# Side-chain swaps in a minibinder against a bacterial Rieske domain-containing protein

The target was a bacterial Rieske domain-containing protein.

Target sequence: MPRPFMSSSEHDVGAVTDFQVGRPHRVEIDGRALVILNVGDRIYAVRDICPHQGARLSDGQCKSRLRVTAVGTQPEIQADDLVLQCAWHGWMFDLDTGRALTENDSARVRTYSARVQDSRVLVDTT

Starting binder sequence: GEEPYRDFERYLARKIREAAENGDPEFRLEELPPGPGEEPAPPGTRYYLLDTPLLYQIYEEYRRLQ

Structure prediction before any mutation:
Amino acid sequence: MPRPFMSSSEHDVGAVTDFQVGRPHRVEIDGRALVILNVGDRIYAVRDICPHQGARLSDGQCKSRLRVTAVGTQPEIQADDLVLQCAWHGWMFDLDTGRALTENDSARVRTYSARVQDSRVLVDTT
Amino acid sequence: GEEPYRDFERYLARKIREAAENGDPEFRLEELPPGPGEEPAPPGTRYYLLDTPLLYQIYEEYRRLQ
Repeated sequence: MPRPFMSSSEHDVGAVTDFQVGRPHRVEIDGRALVILNVGDRIYAVRDICPHQGARLSDGQCKSRLRVTAVGTQPEIQADDLVLQCAWHGWMFDLDTGRALTENDSARVRTYSARVQDSRVLVDTT
Repeated sequence: GEEPYRDFERYLARKIREAAENGDPEFRLEELPPGPGEEPAPPGTRYYLLDTPLLYQIYEEYRRLQ
């Protein structure tokens, strides 16, 4: 059975090993700058521009949220609780939805679908 | 013996406590309110942010100790 080929809207942005786990990386696709974030079991792709004042989000930091329920119990770590924090003013964006998490609910960064195939990162720009 | 997943979480809790006690500049925990629309958490629940690369590093250290 032939395997599906990369669709015409998908772009190969590099080997999965080029994207250090937990660290934002900038890529350019047809003049668009995106941030790629590898978190081990998933790849995120977002526009590399903070909607607040235009900082590069790739200069920011990926953060994991820890939930600690009662003293002496276990912390809970949820894979879907990842944010990208802008380096300029600390705005934080949910990596699944692109929403700003701290203030203006209307502020968003555009997200793109990304996946790994044959150890390559593919980003769908539609 | 304890469940393996509880072993990592106890390890993580200890590392966080030690870093706070030692004033380790590489450990930065920010306490946050619950996210918008989240289910109510049990009383005493706290939320913290940790740099994702550091969390991954702690997990890899834990695995090497097993």

Nothing was measured at the bench; all structures and effects on binding were model predictions.

## E to P at position 39 and P to R at position 53

After these swaps, the binder showed a predicted gain in affinity over the starting design. Loop position 39 had no lasting target contact as either residue. In helix 2, R53 kept the proline's packing against target G22 but lost that against target R23, whose like charge lay nearby. Elsewhere, binder G44 and D51 gained hydrogen bonds to target A70 and Q61, respectively, which may have helped. Both swaps were carried forward.

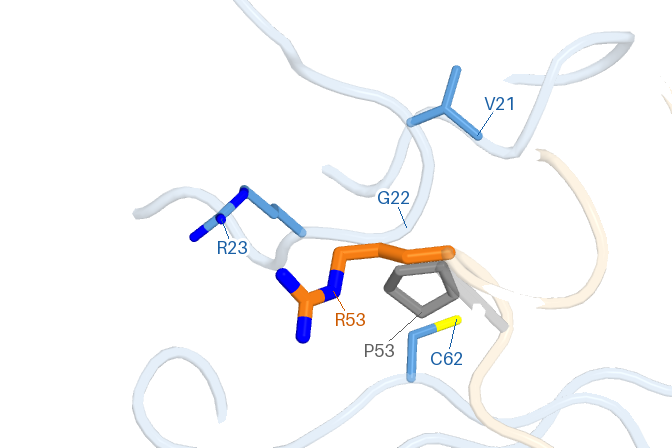
P to R at position 53, with the old side chain gray, the new one orange, and target V21, G22, R23 and C62 blue. Each close-up shows one of several predicted models, with close polar atoms joined by dashes; some don't hold up in repeat predictions, and the text doesn't count them.

## R to M at position 6 and L to E at position 12

Per the model, binding moved neither clearly up nor down from the best design so far. In helix 1, M6 lost the arginine's glancing contact with target E76, and E12 only grazed target I77, where leucine had packed. New packing of binder L55 against target S64 and L66 may have compensated. Neither swap was kept.

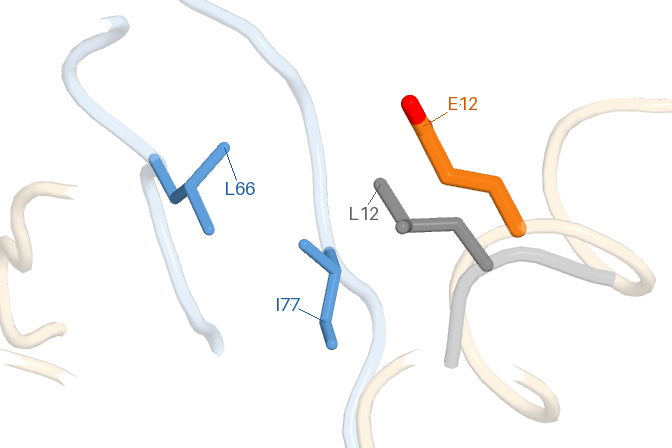
L to E at position 12, beside target L66 and I77.

## R to P at position 46 and D to E at position 51

These swaps greatly weakened predicted binding and were discarded. In the binder's strand, R46 had paired its backbone with target V68, and D51 had hydrogen-bonded to target Q61. The candidate could not be placed reliably, so its contacts were unknown. Proline lacks an amide hydrogen and could have disrupted strand pairing, although its effect was not isolated.

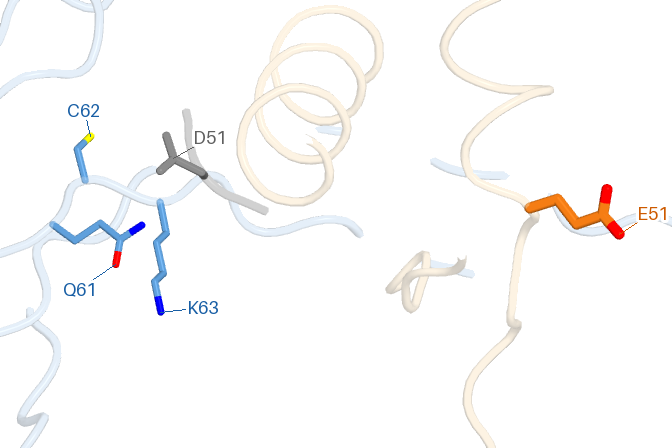
D to E at position 51, overlaid on the earlier pose, with target Q61, C62 and K63.

## G to A at position 35 and L to T at position 50

Modelled binding was impaired in this candidate, which was set aside. Loop position 35 stayed marginal, brushing target R65 instead of L101. T50 retained the backbone bond to target S64 and packing against L66, but the smaller, more polar threonine probably covered that leucine less well. Binder G44 also lost its bond to target A70.

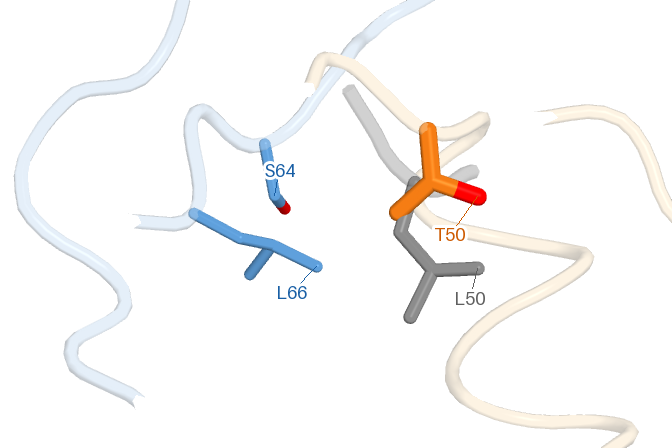
L to T at position 50, near target S64 and L66.

## L to V at position 32 and R to K at position 46

When the binder took on these swaps, the result was an improvement in predicted binding. V32 rested against target M92 as leucine had, and K46 kept the backbone bond to target V68. Binder P36 gained contact with target D105, while binder D51 lost its bond to target Q61. These changes did not clearly explain the gain. Both swaps were retained.

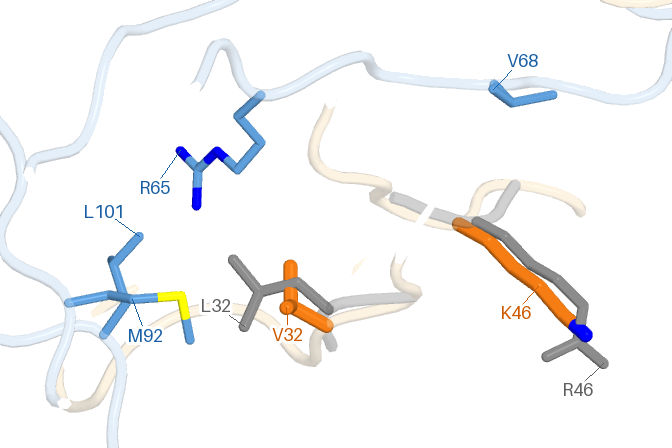
R to K at position 46 and L to V at position 32, with target R65, V68, M92 and L101.

## E to L at position 38 and L to Q at position 49

This candidate showed a loss in predicted affinity relative to the best design so far and was dropped. Binder E38 had formed a salt bridge with target R65, whereas uncharged L38 merely skimmed target D80. Q49 still lay against target K63 and R65 but lost the leucine's hydrophobic contact with M92. Either loss could have been responsible.

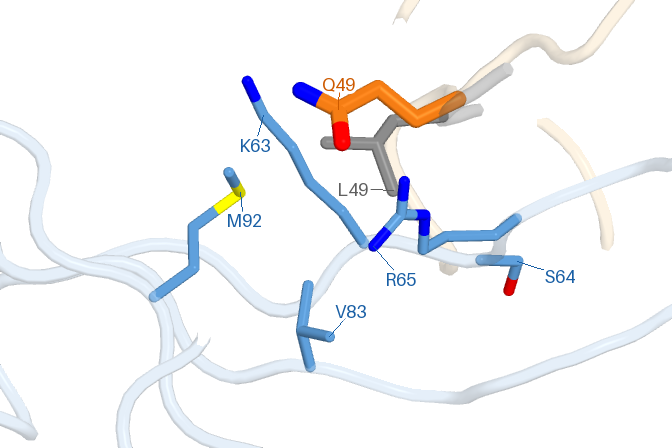
L to Q at position 49, among target K63, S64, R65, V83 and M92.

## G to E at position 35 and T to V at position 52

Per the model, binding stayed about level, and the swaps were not adopted. E35 packed against target R65 but approached the like charge of target D81. Valine, lacking a hydroxyl, gave up the threonine's side-chain hydrogen bonds to target C62, K63 and S64. It kept the backbone pairing with C62 and traded contact with target L82 for V39, suggesting that filling this site could offset the missing bonds.

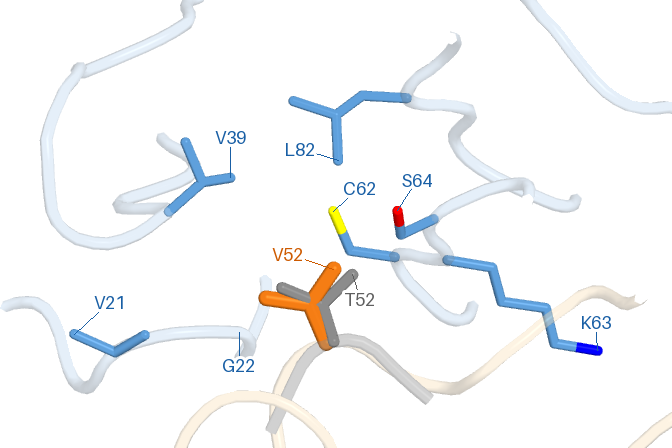
T to V at position 52, with target G22, V39, C62, K63, S64 and L82.

## E to M at position 9 and Y to F at position 47

These swaps left computed binding much as it was and were not kept. M9 maintained packing against target I77 and Q78 without the glutamate's hydrogen bond to the A79 backbone, which binder Y5 now engaged. F47 lay against target R65 and R67 like the tyrosine, so the aromatic ring appeared sufficient.

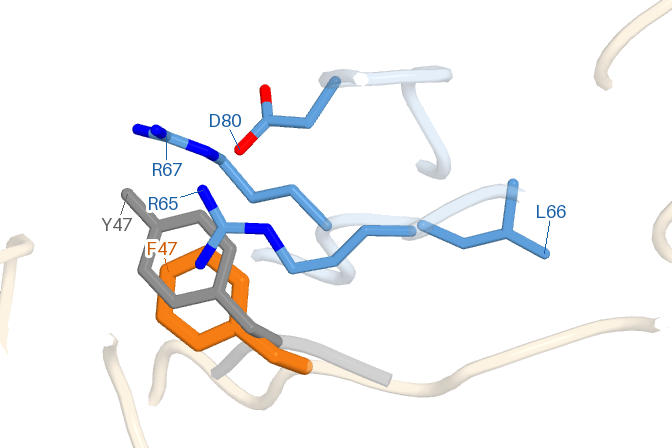
Y to F at position 47, beside target R65, L66, R67 and D80.

## E to R at position 9 and Y to Q at position 56

Predicted binding was severely impaired, and the candidate was rejected. R9 left target I77, Q78 and A79 for a salt bridge with D80. Q56 hardly reached target Q20 and V21, whereas the tyrosine had covered V21 and G40. The whole binder shifted, which made the two effects difficult to separate.

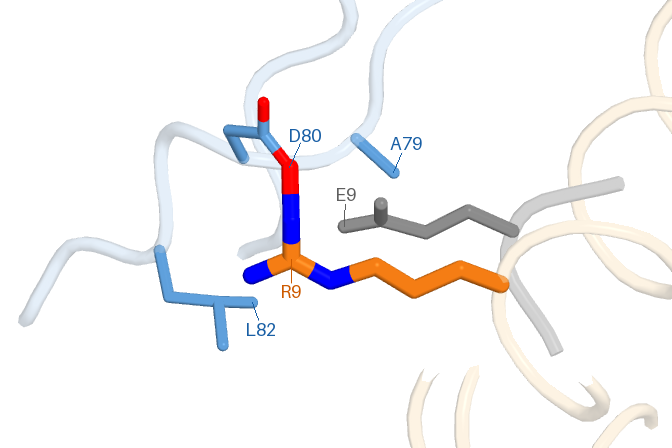
E to R at position 9, with the old binder overlaid on the new pose near target A79, D80 and L82.

## K to R at position 46 and Y to R at position 56

The result of these swaps was a loss of modelled binding, so neither was retained. R46 made the same backbone bond to target V68 as lysine. R56 reached target V21 but not G40, and its flexible, charged chain probably suited that patch less well than a flat ring.

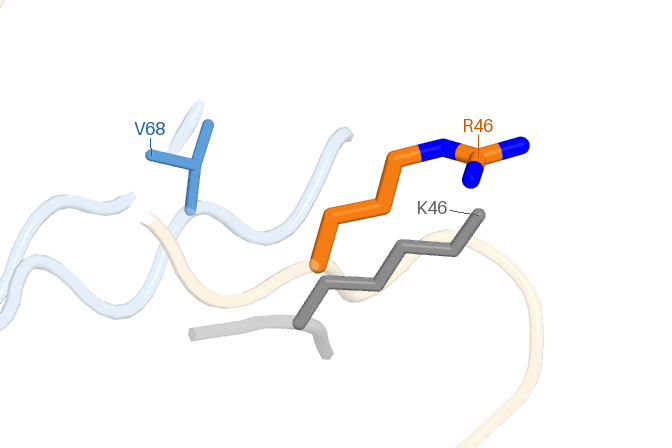
K to R at position 46, opposite target V68.

## L to Q at position 50 and R to L at position 53

After these swaps, the binder showed lower predicted affinity than the best design so far, which stayed in place. Q50 held the backbone bond to target S64 but no longer packed against L66. L53 contacted target G22 as arginine had, leaving the lost hydrophobic contact as the likelier cause.

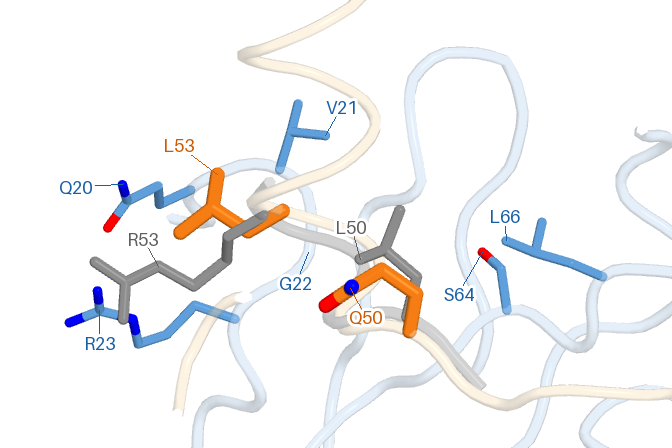
L to Q at position 50 and R to L at position 53, with target G22, R23, S64 and L66.

## L to F at position 29 and T to S at position 52

Per the model, binding moved sharply downward, and both swaps were discarded. F29 lost the leucine's faint contact with target L66. S52 preserved the threonine's hydrogen bonds but, one methyl group smaller, stopped packing against target G22, K63 and L82. This again suggested a need for bulk at position 52, although F29 could also have disturbed the binder's loop.

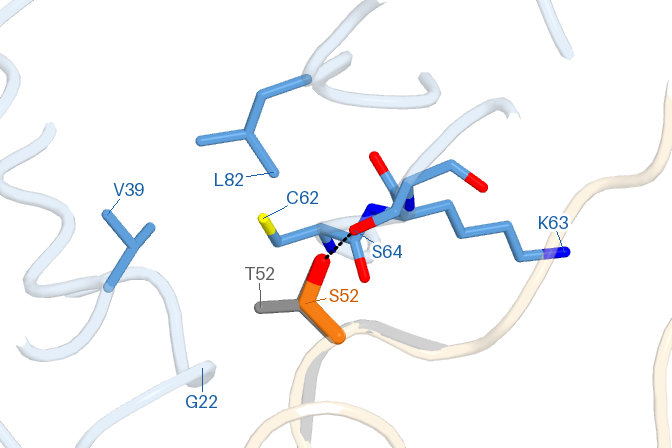
T to S at position 52, among target G22, V39, C62, K63, S64 and L82.

## G to P at position 35 and K to R at position 46

This pair left predicted binding essentially unchanged and was not carried forward. P35 settled against target R65, which glycine had only brushed, but neighbouring binder P36 lost contact with target L101, T102 and D105. These effects may have cancelled. R46 kept the backbone bond to target V68.

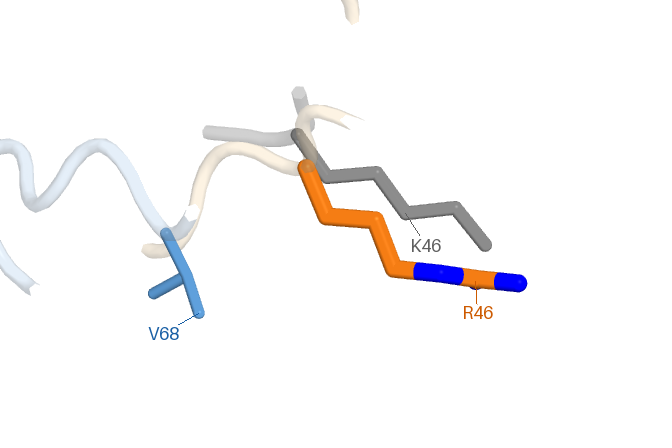
K to R at position 46, with target V68.

## L to E at position 50 and Y to L at position 56

Computed binding was heavily impaired under these swaps, and both were dropped. E50 remained paired with the target S64 backbone but lost packing against L66, a poor partner for a carboxylate. L56 scarcely met target V21 and did not reach G40. The loss of two nonpolar contacts together plausibly accounted for the size of the decline.

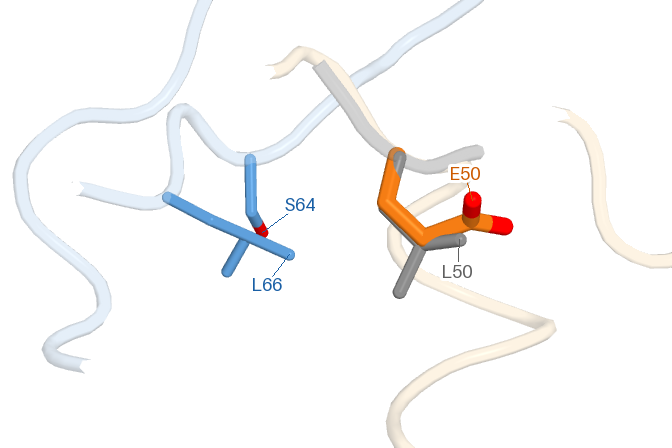
L to E at position 50, near target S64 and L66.

## A to P at position 13 and L to F at position 49

Taking on these swaps cost the binder predicted affinity, and neither was kept. P13 added target P75 to the alanine's contact with I77, and F49 added target S64 and V83 to the leucine's partners. However, binder P36 lost target T102 and D105, and binder E9 lost target Q78. Proline may have strained helix 1, or the larger ring may have crowded the interface.

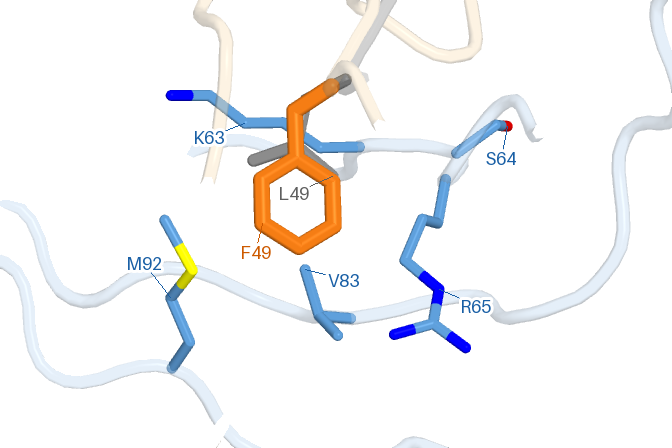
L to F at position 49, among target K63, S64, R65, V83 and M92.

## R to A at position 53 and L to I at position 55

This candidate showed approximate parity in predicted affinity with the best design so far and was not adopted. A53 still packed against target G22, suggesting that a long side chain was unnecessary there. I55, like the leucine, only skirted target S64, and it also grazed L66.

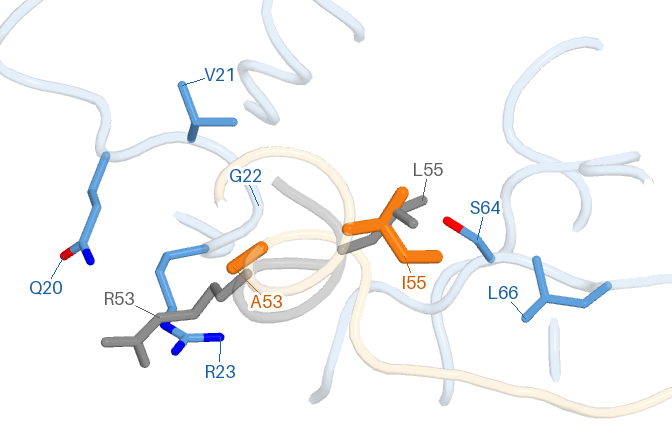
R to A at position 53 and L to I at position 55, with target G22, R23, S64 and L66.

## E to D at position 38 and T to H at position 52

Per the model, binding moved upward, and both swaps were carried forward. The shorter D38 kept the salt bridge with target R65 while avoiding the like charges of target D81 and D94. H52 retained the backbone pairing with target C62, a hydrogen bond to S64, and packing against C62, K63 and L82. It gave up target G22 and the hydroxyl's bonds to the target backbone, but packed against target V39 and hydrogen-bonded to its backbone. Reduced repulsion, a better-filled site or both could have produced the gain.

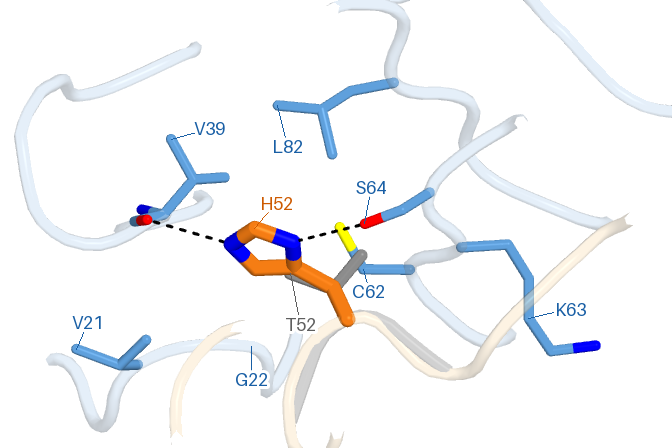
T to H at position 52, with target G22, V39, C62, K63, S64 and L82.

## R to Q at position 17 and K to R at position 46

These swaps did little to modelled binding and were not retained. Q17 lost only the arginine's slight contact with target Q74. R46 again bonded to target V68 through its backbone, which either basic residue could supply.

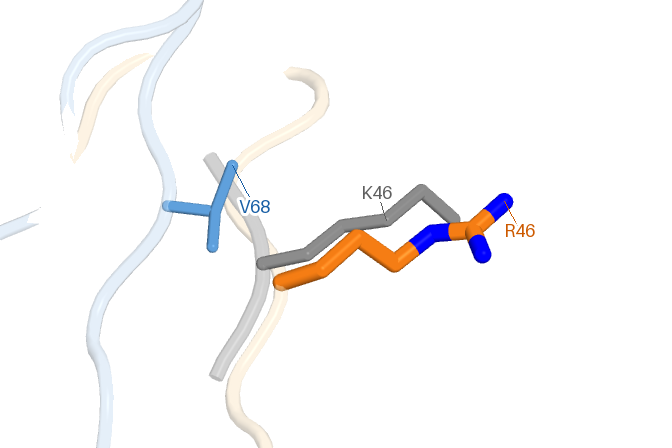
K to R at position 46, beside target V68.

## E to R at position 9 and D to S at position 51

Predicted binding was impaired, and the candidate was set aside. R9 packed against target I77 and Q78 but lost the bond to the A79 backbone, possibly because an arginine side chain could not replace glutamate as an acceptor. S51 was as peripheral to target C62 and K63 as aspartate had been. Binder R53 and L55 also lost their packing against target G22 and S64, respectively.

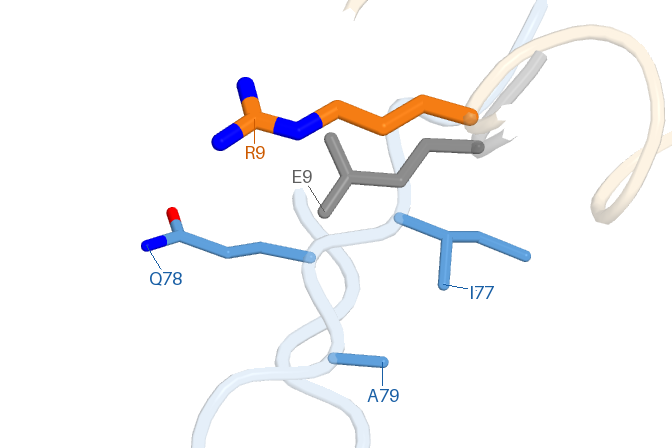
E to R at position 9, near target I77, Q78 and A79.

## The final design and the target's preferences

The best design overall combined L to V at position 32, E to D at position 38, E to P at position 39, R to K at position 46, T to H at position 52 and P to R at position 53. It was predicted to bind far better than the starting design, and its interface was modelled with confidence.

Final binder sequence: GEEPYRDFERYLARKIREAAENGDPEFRLEEVPPGPGDPPAPPGTKYYLLDHRLLYQIYEEYRRLQ

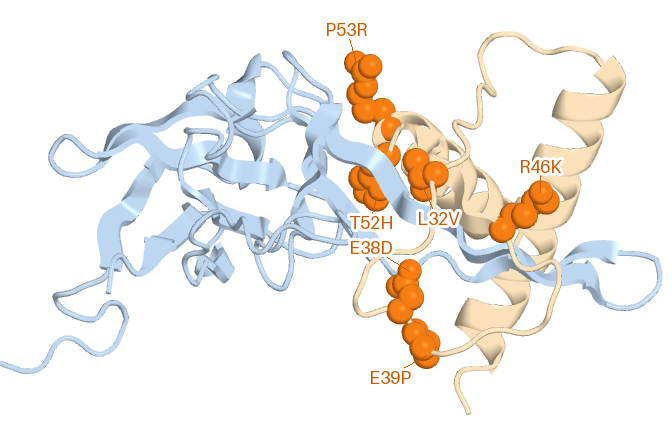
The final complex, with the target pale blue, the binder pale orange and side chains differing from the start as orange spheres.

The predictions favored a binder whose backbone at positions 46, 48, 50 and 52 paired with target V68, L66, S64 and C62. Along this stretch, they favored lysine or arginine at 46, an aromatic ring at 47 against target R65 and R67, and leucines at 49 and 50 against target M92 and L66. Position 52 appeared to need at least the bulk of threonine or valine, with histidine in the best design.

Around the strand, the predictions favored tyrosine at binder position 56 over target V21 and G40, a short acid at 38 facing target R65, and glutamate or methionine at 9 against target I77 and Q78. Binder positions 6, 17, 53 and 55 tolerated the swaps made in otherwise neutral candidates.

The predictions disfavored candidates with polar residues at 50, replacements for Y56, serine at 52, arginine at 9, leucine at 38, glutamine or phenylalanine at 49, or proline at 13 or 46. Because every candidate carried two swaps, each of these single-position preferences remained an inference.